Interviewer: What surface does the binder cover on this target, the serine-protein kinase RsbW from Urinicoccus?

Designer: A largely helical face that mixes charged and nonpolar side chains. Every structure and binding outcome here is a computer prediction, with no laboratory measurement behind it.

Interviewer: The target sequence, possibly one domain of the protein, is MNDFLSLSFPRKKDYIPVARLTTSYLASLKNLDLDTIEDLRMIVTEACNLSYFLQEDQGDISLKISLGKEEITFAISCPYPEKIKEDDGSLMSESIIRSLADDLDYRDSTMLIFKSIYTDQ

The starting nanobody, numbered sequentially rather than by an antibody scheme, is QVKLEESGGGLVQAGGSLRLSCAASGRTDSIFIMGWFRQTPGKERELVAAISLRIGKTHYADSVKGRFTISRDNAKSTVYLQMNSLKPEDTAVYYCAARGIFSDADYWGPGTQVTVSS

Structure prediction before any mutation:
Amino acid sequence: MNDFLSLSFPRKKDYIPVARLTTSYLASLKNLDLDTIEDLRMIVTEACNLSYFLQEDQGDISLKISLGKEEITFAISCPYPEKIKEDDGSLMSESIIRSLADDLDYRDSTMLIFKSIYTDQ
Amino acid sequence: QVKLEESGGGLVQAGGSLRLSCAASGRTDSIFIMGWFRQTPGKERELVAAISLRIGKTHYADSVKGRFTISRDNAKSTVYLQMNSLKPEDTAVYYCAARGIFSDADYWGPGTQVTVSS
Repeated sequence: MNDFLSLSFPRKKDYIPVARLTTSYLASLKNLDLDTIEDLRMIVTEACNLSYFLQEDQGDISLKISLGKEEITFAISCPYPEKIKEDDGSLMSESIIRSLADDLDYRDSTMLIFKSIYTDQ
Repeated sequence: QVKLEESGGGLVQAGGSLRLSCAASGRTDSIFIMGWFRQTPGKERELVAAISLRIGKTHYADSVKGRFTISRDNAKSTVYLQMNSLKPEDTAVYYCAARGIFSDADYWGPGTQVTVSS
């Protein structure tokens, strides 16, 4: 069973840094190298950007961060993933996630992002 | 805040090479990643290559792996796309793009035309 942290925060840009800081802290608990921490910070930031831009209302962003032995997973609310292609900013965010993460999948109004992690670099 | 200008586009024969440049100016210390997208008329814009400005990590679309190389010159705030073994399918407008370190802004260049003739 993996540890996890669930966040719910307002759909406002001001709260994206909270997700980034939380990710940085959780990564530090896993003794990850600086490059991996920076990758995870960028991944969660861009995931929040997608959730922020793709929702049609002012609803909350729901984010779950799961810590496994060799993998970290982000699950974030993303109800309209088909709209990514219609917005240059969303396309860029998805491209960044795919360039930094190992896998990206969309299920049940949720974006799932998977990143292998190494400890003791 | 950040302005991007592409150069190096043009007409080239299939099998040839071109090198694109994208110079960033303004608050360039505020960007963390730069990349290249391309678009053919009537089609969606697609990622070609991206590079992290902080650590130099690169990513390429499958269609260009082994043929294209993205690189950076930190002193000039410039990224390059070396395009080798060009194919007619590579014909497109190529756009330089960047994202700010707080992900609060996107920057796009005006685009440069690359035309590969058979």

What comes of putting tyrosine in place of Phe102 and leucine in place of Asp106, both in the binder's CDR3 loop?

Designer: Predicted binding hardly changes. The starting nanobody has no reliable placement on the target. Here Tyr102 rests against target Arg20, Arg41 and Met42 and hydrogen-bonds to Arg41, while Leu106 meets target Asp88 and Met92. Those contacts bring no clear advantage, so the start remains the working design.

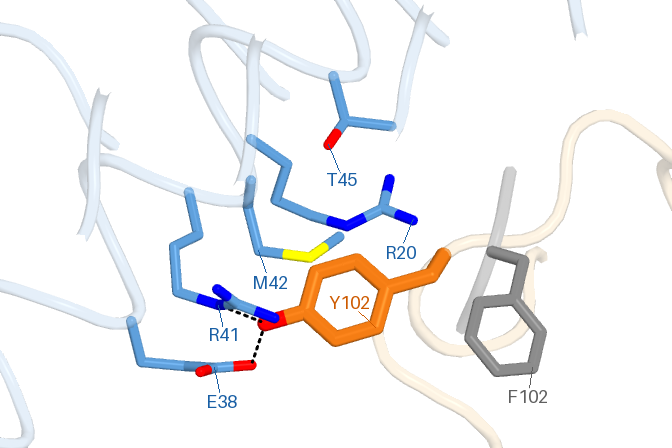
Tyrosine in place of Phe102 near target Arg20, Arg41 and Met42, with the old side chain gray, the new one orange and target residues blue. Only one of the repeated predictions is pictured each time, with dashes for its possible hydrogen bonds; the text follows the consensus of the predictions, so the two can differ.

Interviewer: And leucine in place of Phe102, with asparagine in place of Asp104, also in CDR3?

Designer: Again the prediction is level. Removing a ring and a charge leaves the binder's position uncertain, and neither swap is kept.

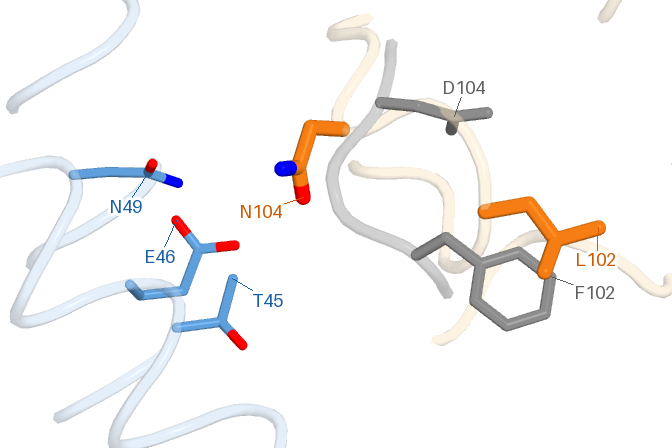
Leucine at 102 and asparagine at 104 near target Thr45, Glu46 and Asn49, with the old binder overlaid on the new pose.

Interviewer: What about phenylalanine in place of Ile55 in CDR2, and glutamine in place of Arg99 in CDR3?

Designer: That pair is a predicted loss and is dropped. Neither version docks convincingly, so contacts cannot explain it.

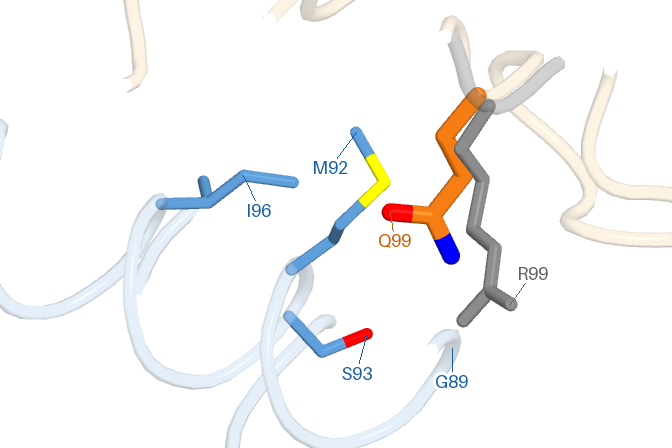
Glutamine in place of Arg99 near target Gly89, Met92, Ser93 and Ile96, with the old binder overlaid on the new pose.

Interviewer: Glycine in place of Phe32, in CDR1?

Designer: No real change is predicted. Stripping away the side chain leaves the placement unresolved, and Phe32 stays.

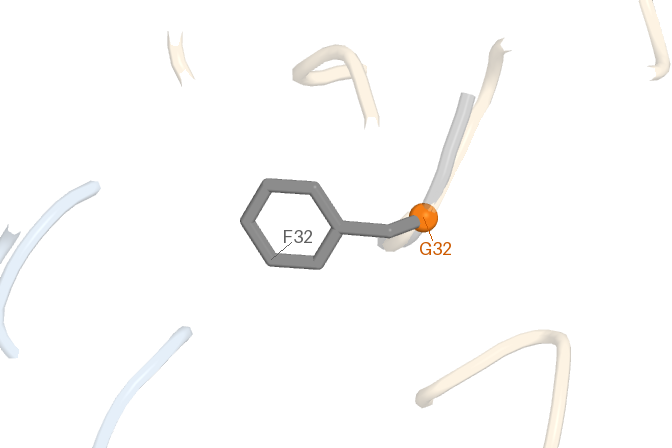
Glycine in place of Phe32, with the old binder overlaid on the new pose and no target residue near enough to draw.

Interviewer: Suppose it is leucine in place of Phe32, with methionine in place of Lys57 in CDR2?

Designer: This candidate is predicted to diminish binding and is set aside. There is no dependable pose to show why.

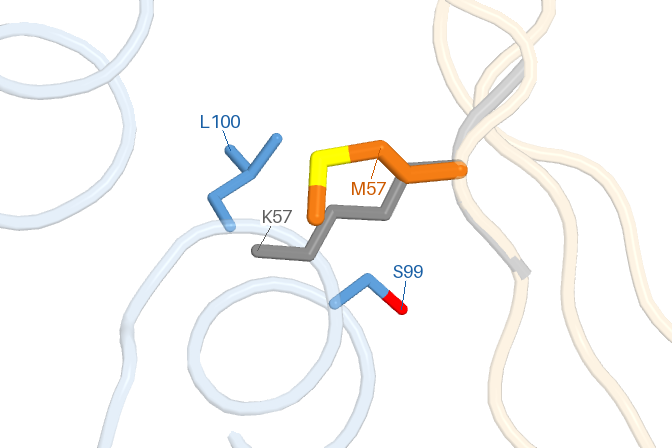
Methionine in place of Lys57 near target Ser99 and Leu100, with the old binder overlaid on the new pose.

Interviewer: How about lysine in place of Arg99 and asparagine in place of Phe102?

Designer: Predicted binding stays about the same. Keeping the charge at 99 while making 102 polar settles no pose, so we still have the starting design.

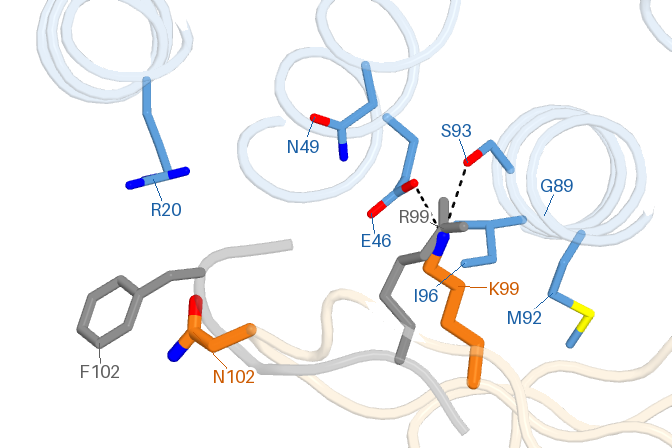
Lysine at 99 and asparagine at 102 near target Arg20, Glu46, Asn49 and Met92.

Interviewer: What does isoleucine in place of Ser52 do in CDR2?

Designer: It gives a predicted gain and becomes the working design. The binder now has a credible pose, with Ile52 against target Ser99 and Leu100. A branched, nonpolar side chain probably covers that leucine in a way the small, polar serine cannot.

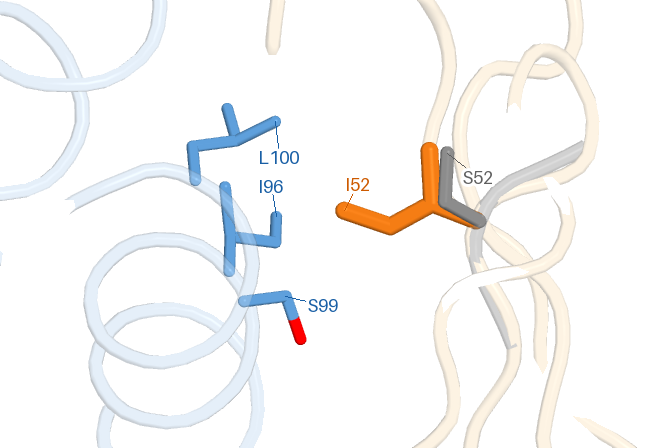
Isoleucine in place of Ser52 near target Ile96, Ser99 and Leu100, with the old binder overlaid on the new pose.

Interviewer: Then alanine in place of Ile33 in CDR1, with valine in place of Ile101 in CDR3?

Designer: Together they are predicted to boost binding, and both carry forward. Ile33 lies against target Met92 and Ile96, whereas alanine keeps only Ile96. Position 101 just grazes target Met42 either way. Elsewhere, binder Arg54 gains contact with target Glu38, and binder Lys57 forms a salt bridge with target Asp39. Smaller side chains may let the loops seat better, though neither swap can be credited alone.

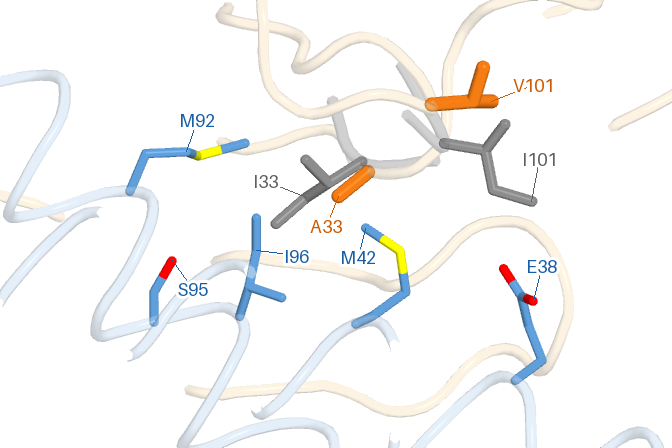
Alanine at 33 and valine at 101 near target Met42, Met92 and Ile96.

Interviewer: Aspartate in place of Gly35, at the end of CDR1?

Designer: A large predicted loss, so glycine stays. Gly35 brushes target Met92, and with aspartate the reliable pose disappears. There is probably little room for a charged group beside that nonpolar side chain.

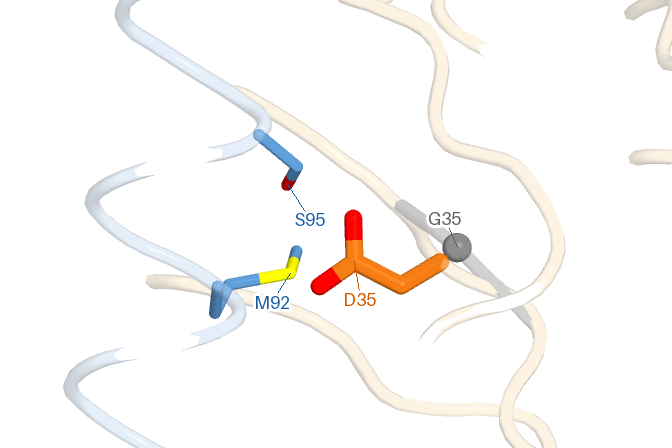
Aspartate in place of Gly35 near target Met92 and Ser95, with the variant overlaid on the earlier pose.

Interviewer: And asparagine in place of Ile55?

Designer: The predicted gain is large, and the swap joins the working design. Isoleucine only skims target Asp39 and Leu100, while asparagine hydrogen-bonds to Asp39. Binder His59 also gains a backbone hydrogen bond with target Ser99. An amide can donate to a carboxylate, which likely suits this acidic spot better than a hydrocarbon does.

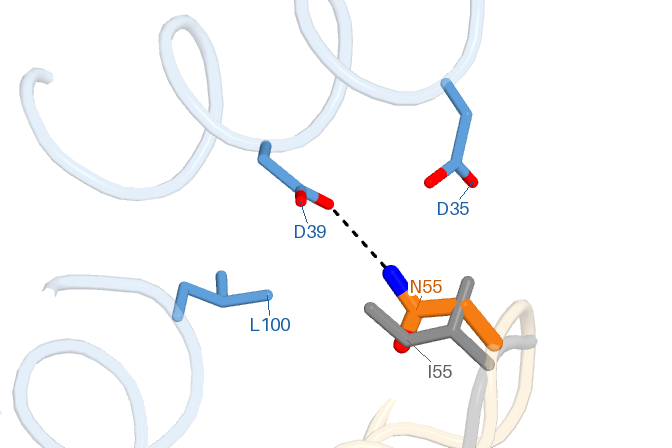
Asparagine in place of Ile55 near target Asp35, Asp39 and Leu100.

Interviewer: What happens with glutamate in place of Met34 in CDR1, plus leucine in place of Arg99?

Designer: They are predicted to diminish binding sharply, and both are discarded. Met34 has only a glancing contact with target Met92. Arg99, however, forms a salt bridge with target Glu46, hydrogen-bonds to Ser93 and the Gly89 backbone, and lies along Met92 and Ile96. The candidate has no trustworthy pose. Leucine cannot make those polar bonds, but glutamate might also disturb the nanobody's fold, so the cause is uncertain.

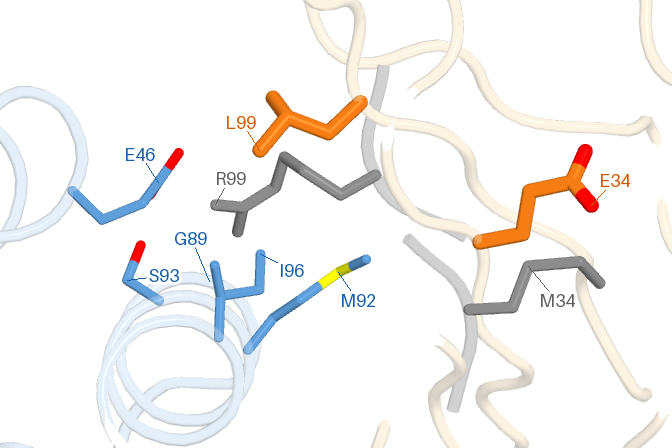
Leucine at 99 and glutamate at 34 near target Glu46, Gly89, Met92, Ser93 and Ile96.

Interviewer: Tyrosine in place of Phe32?

Designer: The prediction barely moves. Both rings sit on target Met42 and Ile96. The hydroxyl adds a hydrogen bond to target Glu46, and binder Ser103 gains one to target Asn49. Perhaps these only repay the cost of shedding water. Phe32 remains.

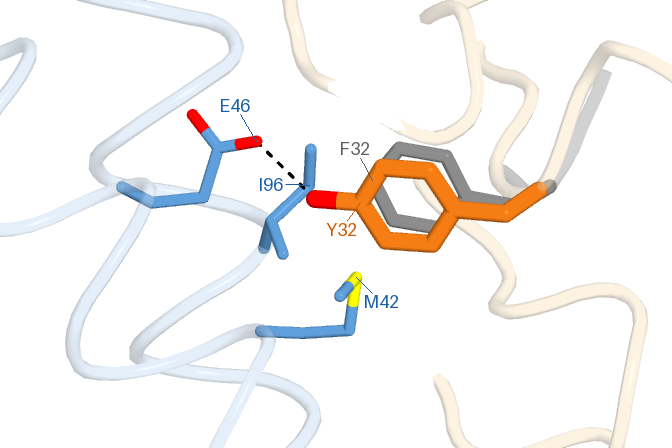
Tyrosine in place of Phe32 near target Met42, Glu46 and Ile96.

Interviewer: What about tyrosine in place of Phe102 and leucine in place of Asp106, now in this working design?

Designer: Here the pair is a predicted gain, and both are kept. Phe102 has no consistent partner, but tyrosine lies against target Arg20, Glu38 and Met42 and hydrogen-bonds to Glu38 and Arg41. Asp106 scarcely reaches target Gly89, while leucine contacts Asp88 and Met92, plausibly a better match for an acid and a methionine than another acid is. Binder His59 adds a hydrogen bond to target Ser95, and binder Ser103 a backbone one to target Asn49. The same pair is neutral in the starting nanobody, so its value seems to depend on the rest of the interface being settled.

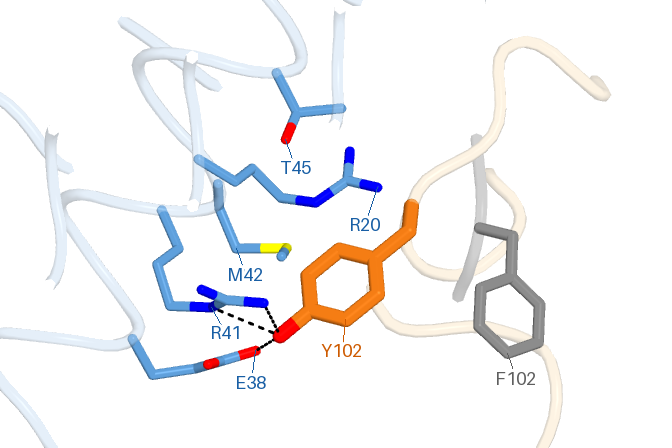
Tyrosine in place of Phe102 near target Arg20, Glu38, Arg41 and Met42.

Interviewer: Aspartate in place of His59, in CDR2?

Designer: Predicted binding holds steady, and histidine stays. Either residue contacts target Ser95, Arg98 and Ser99, with a hydrogen bond to Ser95 and a backbone one with Ser99. The position appears to accept different polar side chains.

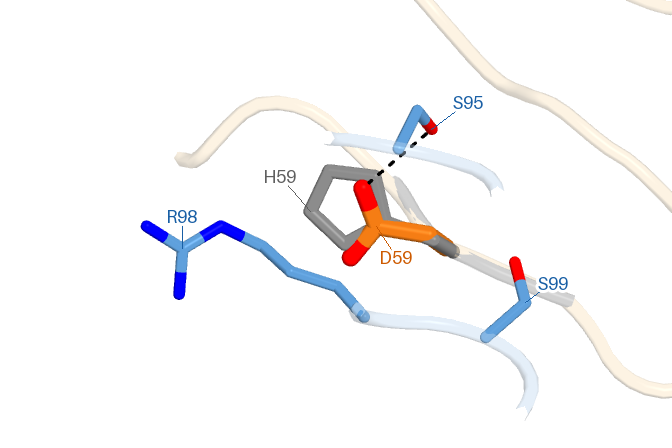
Aspartate in place of His59 near target Ser95, Arg98 and Ser99.

Interviewer: Serine in place of Ala50, in the same loop?

Designer: That brings neither a predicted gain nor a loss. Alanine's faint contacts with target Ser95 and Ser99 become hydrogen bonds, but a hydroxyl may be equally well served by water. The swap is not adopted.

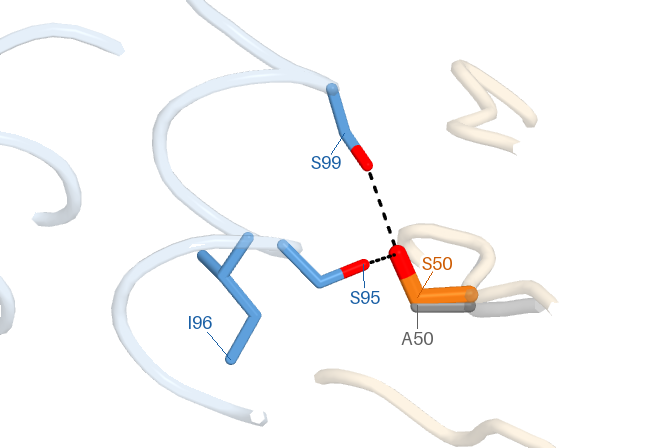
Serine in place of Ala50 near target Ser95, Ile96 and Ser99.

Interviewer: How do leucine in place of Ile52 and glutamate in place of Arg54 fare in CDR2?

Designer: The result is a heavy predicted loss, and neither is kept. Leucine retains target Ile96 and Leu100, trading Ser99 for Met42. Arg54 forms salt bridges with target Asp35 and Asp39, hydrogen-bonds to the Asp35 backbone and leans on Glu38, whereas glutamate holds no lasting contact. Binder Phe32, His59 and Arg99 also lose contacts. Repulsion from the acidic patch is a likely cause, although leucine may contribute.

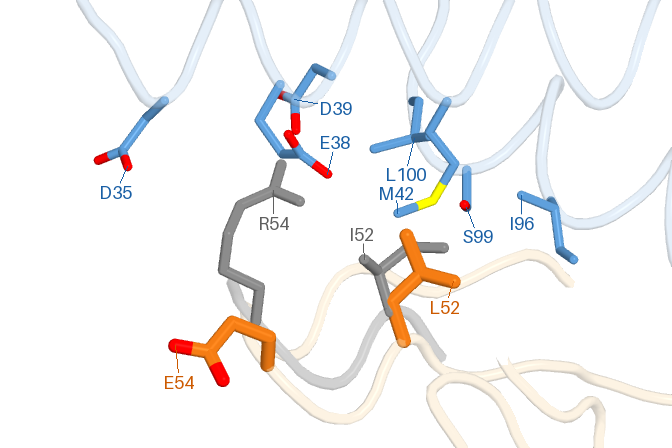
Leucine at 52 and glutamate at 54 near target Asp35, Glu38, Asp39, Ile96 and Leu100.

Interviewer: Tyrosine in place of Ala33?

Designer: It is predicted to diminish binding, so alanine stays. Beyond alanine's contact with target Ile96, tyrosine reaches Met92 and hydrogen-bonds to Ser95. Binder Glu44 and Trp108 pick up contacts too. But binder Phe32 loses target Glu46, and binder Phe37 loses target Asp88 and Met92. The bulky ring seems to win local contacts by shifting its neighbors.

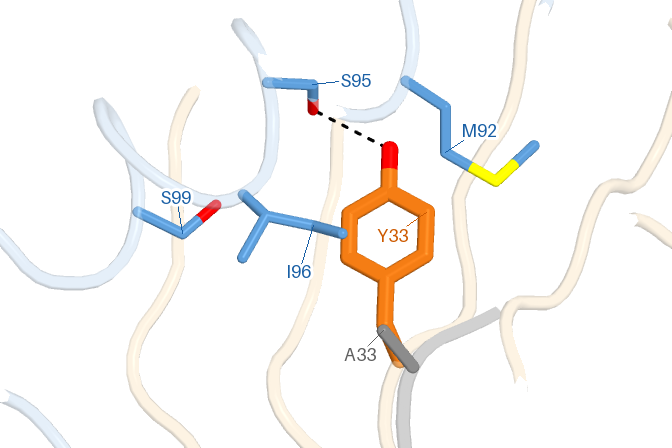
Tyrosine in place of Ala33 near target Met92, Ser95 and Ile96.

Interviewer: And asparagine in place of Arg54, with glutamate in place of Asp104?

Designer: A predicted loss, leaving the working design unchanged. Glutamate preserves aspartate's salt bridge with target Lys13 and its contact with Asn49, but asparagine keeps none of arginine's links to the acidic patch. Binder Ala50 and Ile52 gain contacts, while Phe32 and Tyr102 lose some. With glutamate at 54 also failing to engage, this suggests that the position needs reach and positive charge, though neither swap there is tested alone.

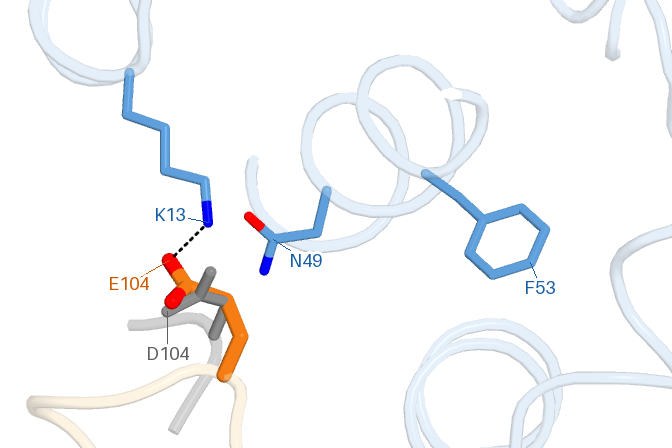
Glutamate in place of Asp104 near target Lys13, Asn49 and Phe53.

Interviewer: What of phenylalanine in place of Asn55 and aspartate in place of Tyr102?

Designer: Predicted binding falls steeply, and the candidate is dropped. Phenylalanine rests on target Asp35 but gives up the hydrogen bond to Asp39. Aspartate keeps none of tyrosine's contacts. Binder Ala50 gains target Met92, but binder Arg54 and Phe32 lose some of their hold. Both swaps remove hydrogen bonds to acidic residues, so either could be responsible.

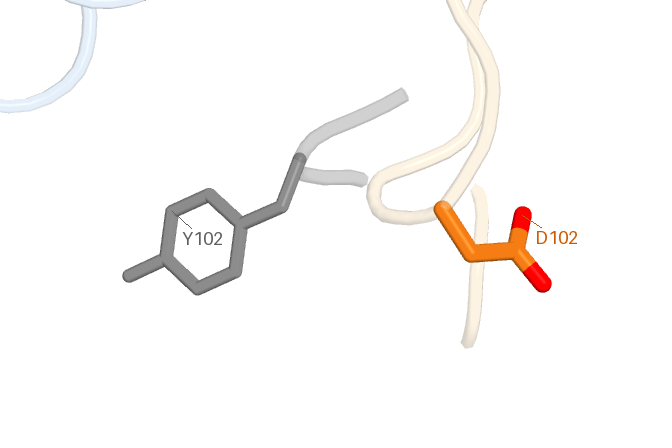
Aspartate in place of Tyr102, with the old binder overlaid on the new pose and no target residue near enough to draw.

Interviewer: Which design comes out best overall?

Designer: The one carrying Ala33, Ile52, Asn55, Val101, Tyr102 and Leu106. It has a confidently modelled interface and a large predicted gain over the start.

Its sequence is QVKLEESGGGLVQAGGSLRLSCAASGRTDSIFAMGWFRQTPGKERELVAAIILRNGKTHYADSVKGRFTISRDNAKSTVYLQMNSLKPEDTAVYYCAARGVYSDALYWGPGTQVTVSS

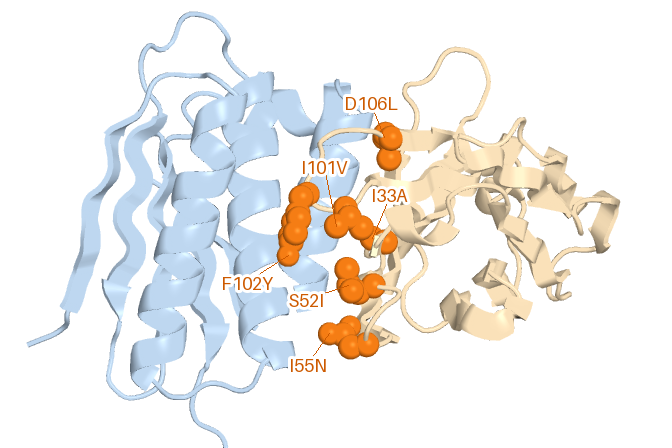
The final complex, with the target pale blue, the binder pale orange and side chains that differ from the start as orange spheres.

Interviewer: So what does this target want from a binder?

Designer: The predictions favor nonpolar cover for target Met42, Met92, Ile96 and Leu100, supplied by binder Phe32, Ile52, Leu106 and the framework's Phe37, with small residues at 33 and 35. At the target's acidic Asp35, Glu38 and Asp39, they favor positive charges and hydrogen-bond donors: binder Arg54, Asn55, Lys57 and Tyr102. Binder Arg99 pairs with target Glu46, framework Arg45 with target Asp88, and an acid at binder 104 with target Lys13.

The predictions argue against bulk at binder 33, aspartate at 35, and combinations that strip away Arg54, Arg99 or the donors at 55 and 102. Extra hydroxyls at 32 and 50 add hydrogen bonds without a predicted gain, so a new contact has to be judged by what it does for the whole interface.